# Mutating a nanobody against YhbY

The target was the ribosome assembly RNA-binding protein YhbY, from Bacillota.

Target sequence: MLTGKQKSFLRSLANTMEPIIQVGKGGVTETVASAVDQALIARELVKISVLNNCLEPVDAVAQDLVKATDSELVQQLGKKILLYRHNPDNPVINFSSGQ

Starting nanobody, numbered sequentially along the chain: QVQLVESGGGLVQAGGSLRLSCAASGRTIDDLVAGWYRQAPGKQRELVAAISPDGLTFYGDFVKGRFTISRGNAKNTVYLQMNSLSVEDTAVYYCAAWELPDEDDDGYDESDPIYWGQGTQVTVSS

All structures and binding effects described here were predicted by a model, not measured in a laboratory.

## 1. Phe58→Ala + Asp106→Glu

In the nanobody's CDR2 loop, Phe58 lay against target Phe9, Leu13 and Ile93, while Asp106 in CDR3 had no steady partner. The calculation favored this mutant, which became the parent sequence.

Ala58 kept only the Phe9 contact, Glu106 grazed target Arg11 and Gln75, and binder Trp98 lost its hydrogen bond to target Ser12. These thinner contacts did not explain the gain, and neither mutation could be credited alone.

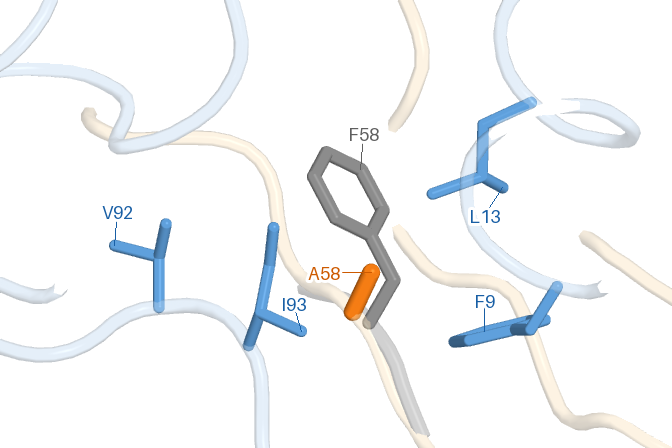
Phe58→Ala, with the old side chain gray, the new one orange, and target Phe9, Leu13, Val92 and Ile93 blue. Dashes in these pictures mark polar contacts in a single prediction; the text follows the consensus of the predictions, so the two can differ.

## 2. Ser52→Thr + Leu100→Val

Ser52 in CDR2 and Leu100 in CDR3 both met Phe9 on a target helix, and Leu100 also reached the neighboring Ser8. The pair was predicted to impair binding severely and was dropped.

Thr52 still met Phe9, but Val100 only brushed target Ser8 and Ser12. Valine may have been too short to reach Phe9, although threonine's extra methyl could also have hurt.

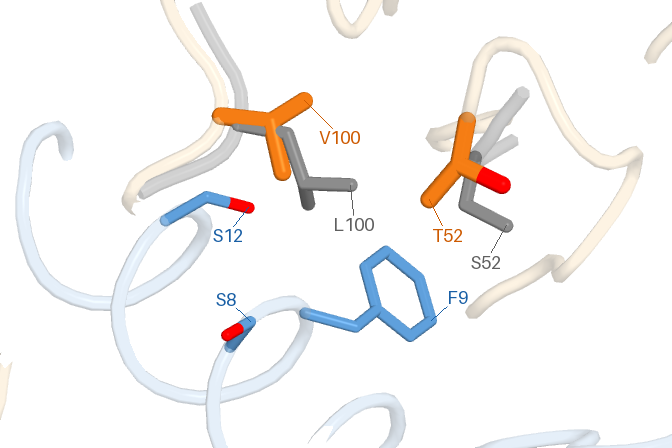
Leu100→Val + Ser52→Thr beside target Ser8, Phe9 and Ser12.

## 3. Thr57→Leu + Tyr108→Trp

Thr57 in CDR2 hydrogen-bonded backbone to backbone with target Asn94, and Tyr108 in CDR3 rested on target Asn15 and Leu77. Predicted binding hardly moved, so the parent sequence stayed.

Leu57 preserved the bond, which needs no particular side chain. Trp108 spread across target Ala14, Lys47, Gln75, Leu77, Lys80 and Leu82, a broader footprint with no evident benefit.

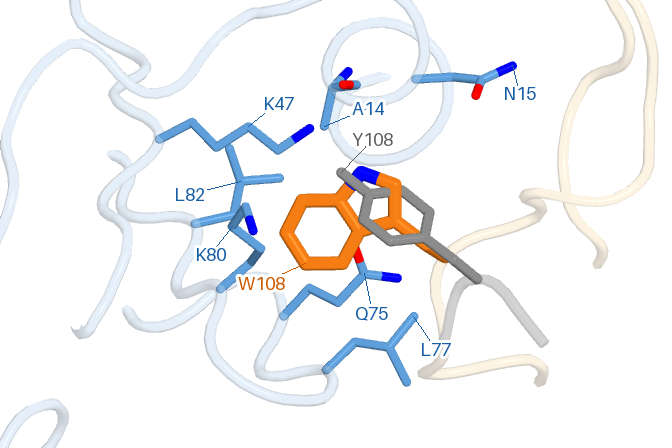
Tyr108→Trp among target residues including Asn15, Gln75 and Leu77.

## 4. Val33→Met + Tyr108→Phe

Val33 in CDR1 touched target Phe9, while Tyr108 contacted target Asn15 and Leu77. The calculation was indifferent, and neither mutation was kept.

Met33 extended to target Ser12, and Phe108 made a backbone hydrogen bond to target Gln75. Binder Ala50 and Leu100 lost contact with target Phe9 and Ser8, respectively, so gains and losses may have canceled.

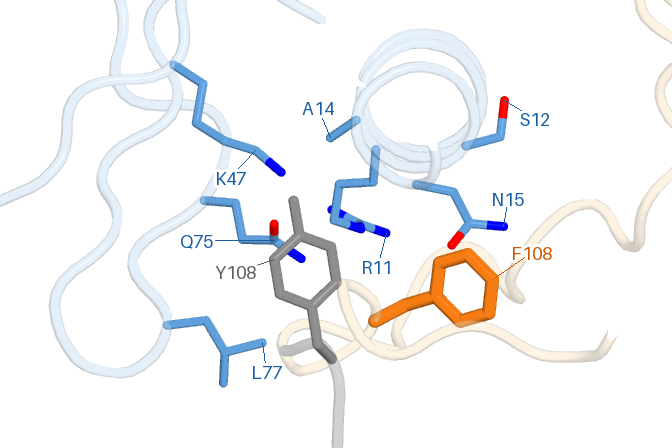
Tyr108→Phe near target Arg11, Asn15, Gln75 and Leu77.

## 5. Gly107→Asp

Gly107 in CDR3 skimmed target Gln75 and Leu77. The mutation was predicted to be neutral and was set aside.

Asp107 made the same faint contacts, suggesting a peripheral position. Changes elsewhere, including a restored bond from binder Trp98 to target Ser12, brought no net advantage.

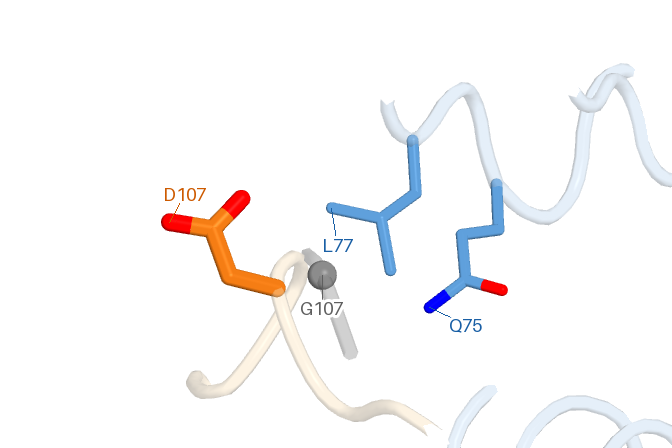
Gly107→Asp beside target Gln75 and Leu77.

## 6. Glu103→Asp

Glu103 in CDR3 lay against target Gly4 and Lys5 and made a backbone hydrogen bond to Arg11. The calculation disfavored the mutant, leaving the parent sequence in place.

Asp103 only grazed that helix, and a new salt bridge from binder Asp61 to target Arg43 did not compensate. Aspartate keeps the charge but is one carbon shorter, so reach probably mattered.

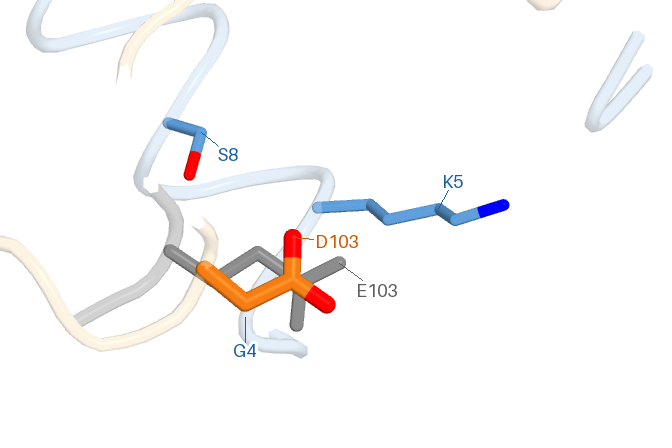
Glu103→Asp beside target Gly4, Lys5 and Ser8.

## 7. Ala58→Trp + Ile114→Ser

Ala58 touched target Phe9, and Ile114 in CDR3 just reached target Thr16. Together the mutations were predicted to impair binding and were discarded.

Trp58 regained target Leu13 and Ile93, but Ser114 had no steady partner, and framework Tyr37 lost its hydrogen bond to Thr16. As in the first comparison, the design with alanine at 58 came out ahead, though a second mutation clouded the cause both times.

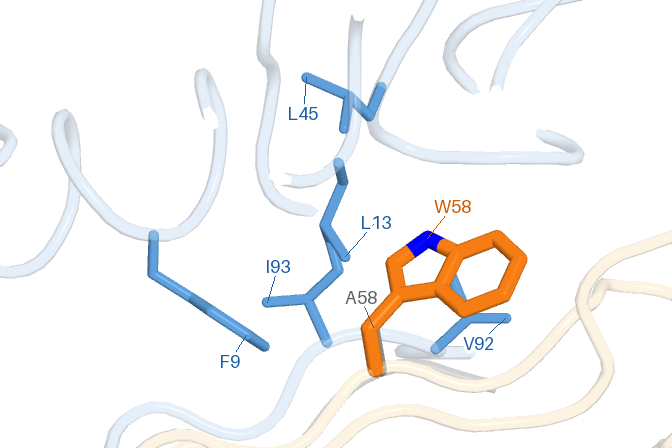
Ala58→Trp near target Phe9, Leu13, Leu45, Val92 and Ile93.

## 8. Asp102→Pro + Glu110→Gly

In CDR3, Asp102 brushed target Ser8 and Arg11, while Glu110 made no lasting contact. This pair was predicted to improve binding and entered the parent sequence.

Pro102 and Gly110 only skimmed target Ser8 and Asn15, respectively, and binder Asp105 lost its backbone bond to Arg11. Contacts did not account for the gain. Proline may have steadied the loop, or removing two charges may have eased repulsion within this acidic stretch.

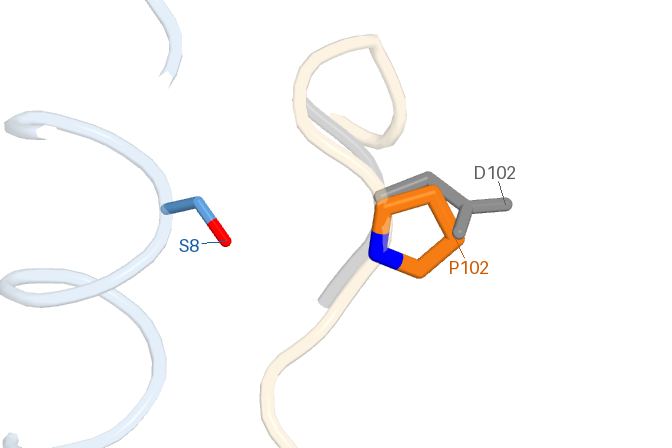
Asp102→Pro beside target Ser8.

## 9. Leu56→Met

Leu56 in CDR2 nestled against target Gln6, Phe9 and Phe95. Methionine was favored by the calculation and carried forward.

Met56 kept those partners and added target Lys5, perhaps because its longer, unbranched chain followed the surface more closely. Binder Trp98 and Asp105 regained their bonds to target Ser12 and Arg11, respectively, while Glu103 lost its own to Arg11.

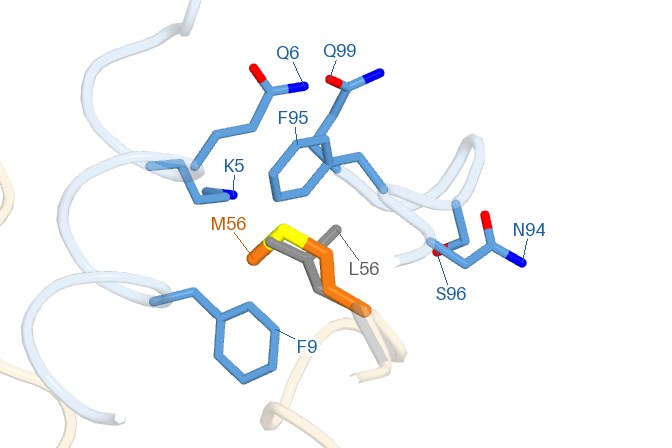
Leu56→Met among target residues including Lys5, Gln6, Phe9 and Phe95.

## 10. Ser52→Phe + Pro101→His

Ser52 adjoined target Phe9, while Pro101 in CDR3 rested on target Ser12 and made a backbone hydrogen bond to Ser8. The calculation strongly disfavored this mutant, and it was dropped.

The model could not place the nanobody reliably, leaving no new contacts to interpret. Either larger side chain might have crowded the target helix.

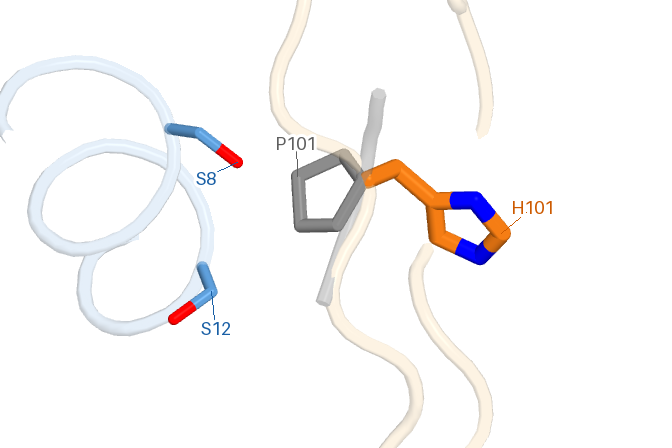
Pro101→His overlaid on the parent's pose, beside target Ser8 and Ser12.

## 11. Gly110→Arg

By now, Gly110 made a backbone hydrogen bond to target Asn15. Arginine left predicted binding about the same and was not adopted.

Arg110 leaned against Asn15 instead, apparently trading one modest interaction for another.

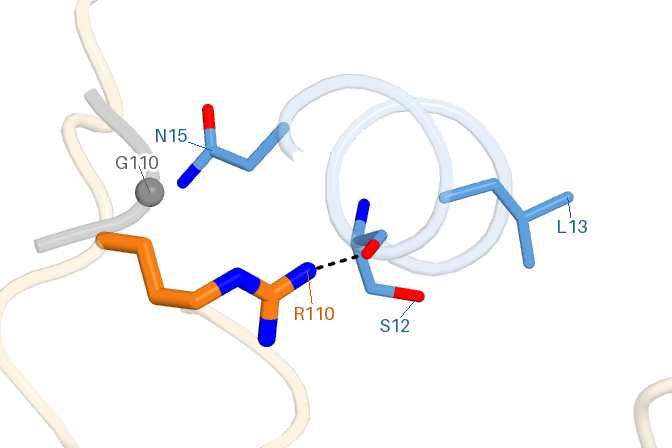
Gly110→Arg near target Ser12, Leu13 and Asn15.

## 12. Gly107→Asn

Gly107 still lay at the fringe of target Gln75 and Leu77. The calculation showed no real preference, so glycine stayed.

Asn107 lightly touched those residues and the intervening Gln76. Like aspartate earlier, it seemed to find little to grip.

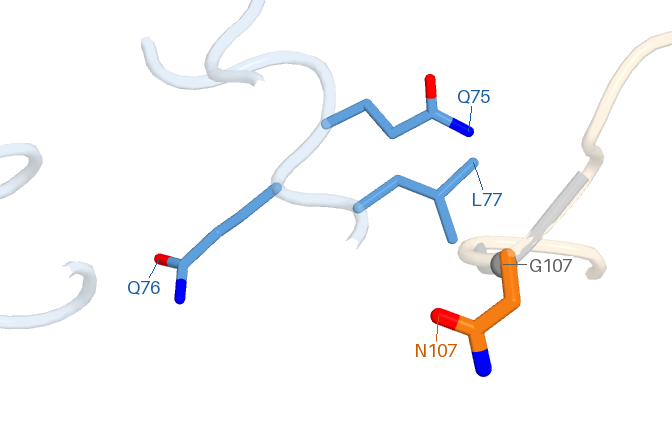
Gly107→Asn beside target Gln75, Gln76 and Leu77.

## 13. Glu106→Pro + Gly110→Pro

Glu106 now rested on target Arg11 and made a backbone bond to Gln75, while Gly110 bonded to target Asn15. The prolines were predicted to make little difference and were not kept.

Pro106 held its partners only faintly, Pro110 lay against Asn15, and binder Asp109 picked up target Leu77. This part of CDR3 appeared to tolerate several arrangements.

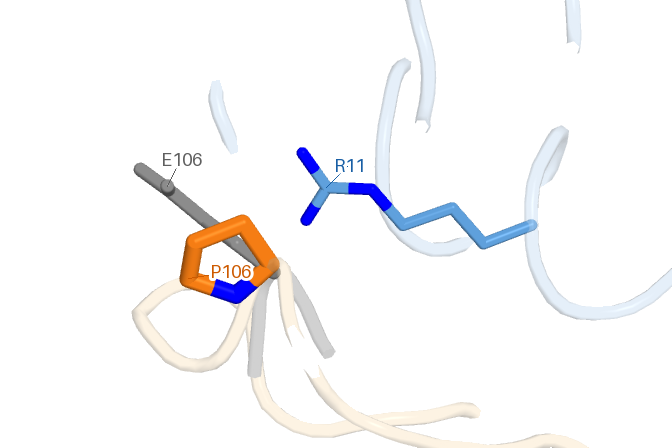
Glu106→Pro beside target Arg11.

## 14. Ile51→Leu + Tyr59→Met

In CDR2, Ile51 grazed target Phe9, and Tyr59 paired backbone to backbone with target Val92. Computed binding was essentially unchanged, and the parent sequence stood.

Leu51 had no steady contact, while Met59 retained the hydrogen bond, suggesting that the aromatic ring was dispensable.

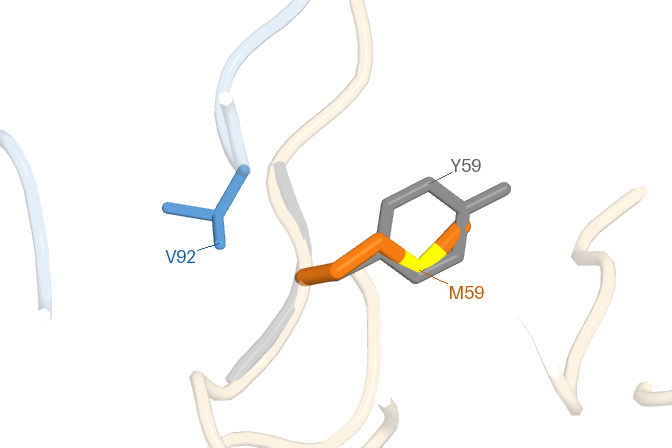
Tyr59→Met beside target Val92.

## 15. Asp54→Phe + Tyr59→Val

Asp54 in CDR2 formed a salt bridge with target Lys5, and Tyr59 bonded to target Val92. Neither favored nor disfavored by the calculation, the mutant was left behind.

Phe54 lay along Lys5, while Val59 kept the backbone bond and also pressed against Val92. Nonpolar contact may have offset the lost salt bridge, or the bridge may have contributed little.

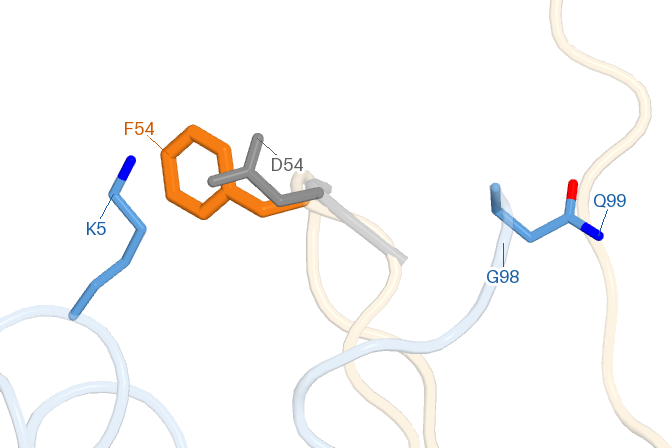
Asp54→Phe near target Lys5, Gly98 and Gln99.

## 16. Leu100→His + Pro101→Ser

Leu100 covered target Ser8 and Phe9, while Pro101 bonded to Ser8 and touched target Ser12. These mutations were predicted to impair binding and were rejected.

His100 hydrogen-bonded to Ser8, and Ser101 to target Ser8, Arg11 and Ser12. As with Val100, however, the Phe9 contact vanished. The new bonds, which compete with water, may not have repaid the loss of nonpolar contact or proline's rigidity.

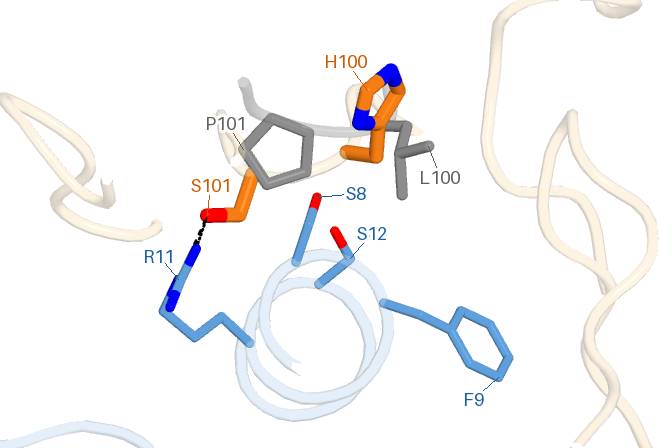
Leu100→His + Pro101→Ser beside target Ser8, Phe9, Arg11 and Ser12.

## What the predictions favored

The best design was mutant 9, carrying Phe58→Ala + Asp106→Glu + Asp102→Pro + Glu110→Gly + Leu56→Met. It was predicted to bind far better than the start, with a confidently modelled interface.

Final sequence: QVQLVESGGGLVQAGGSLRLSCAASGRTIDDLVAGWYRQAPGKQRELVAAISPDGMTAYGDFVKGRFTISRGNAKNTVYLQMNSLSVEDTAVYYCAAWELPPEDDEGYDGSDPIYWGQGTQVTVSS

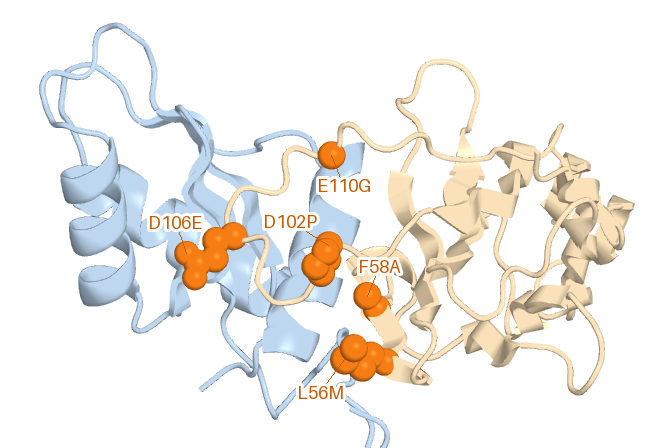
The final complex, with the target pale blue, the binder pale orange and the mutated side chains as orange spheres.

The predictions favored surrounding target Phe9 with compact or aliphatic side chains: binder Val33, Ala50, Ser52, Ala58, Leu100 and a flexible Met56. Along the same helix, they favored keeping binder Pro101 and the reach of Glu103, with Trp98 and Tyr37 hydrogen-bonding to target Ser12 and Thr16. Binder positions 57 and 59 held target Asn94 and Val92 through the backbone and accepted other side chains, while 54, 106–108 and 110 were also tolerant.

The calculation argued against shortening Glu103 and against the paired mutations at 52, 100 and 101. Less certainly, it preferred little bulk at 58. Extra contacts alone did not reliably improve predicted binding, and a close fit around the target's Phe9 helix appeared to matter more.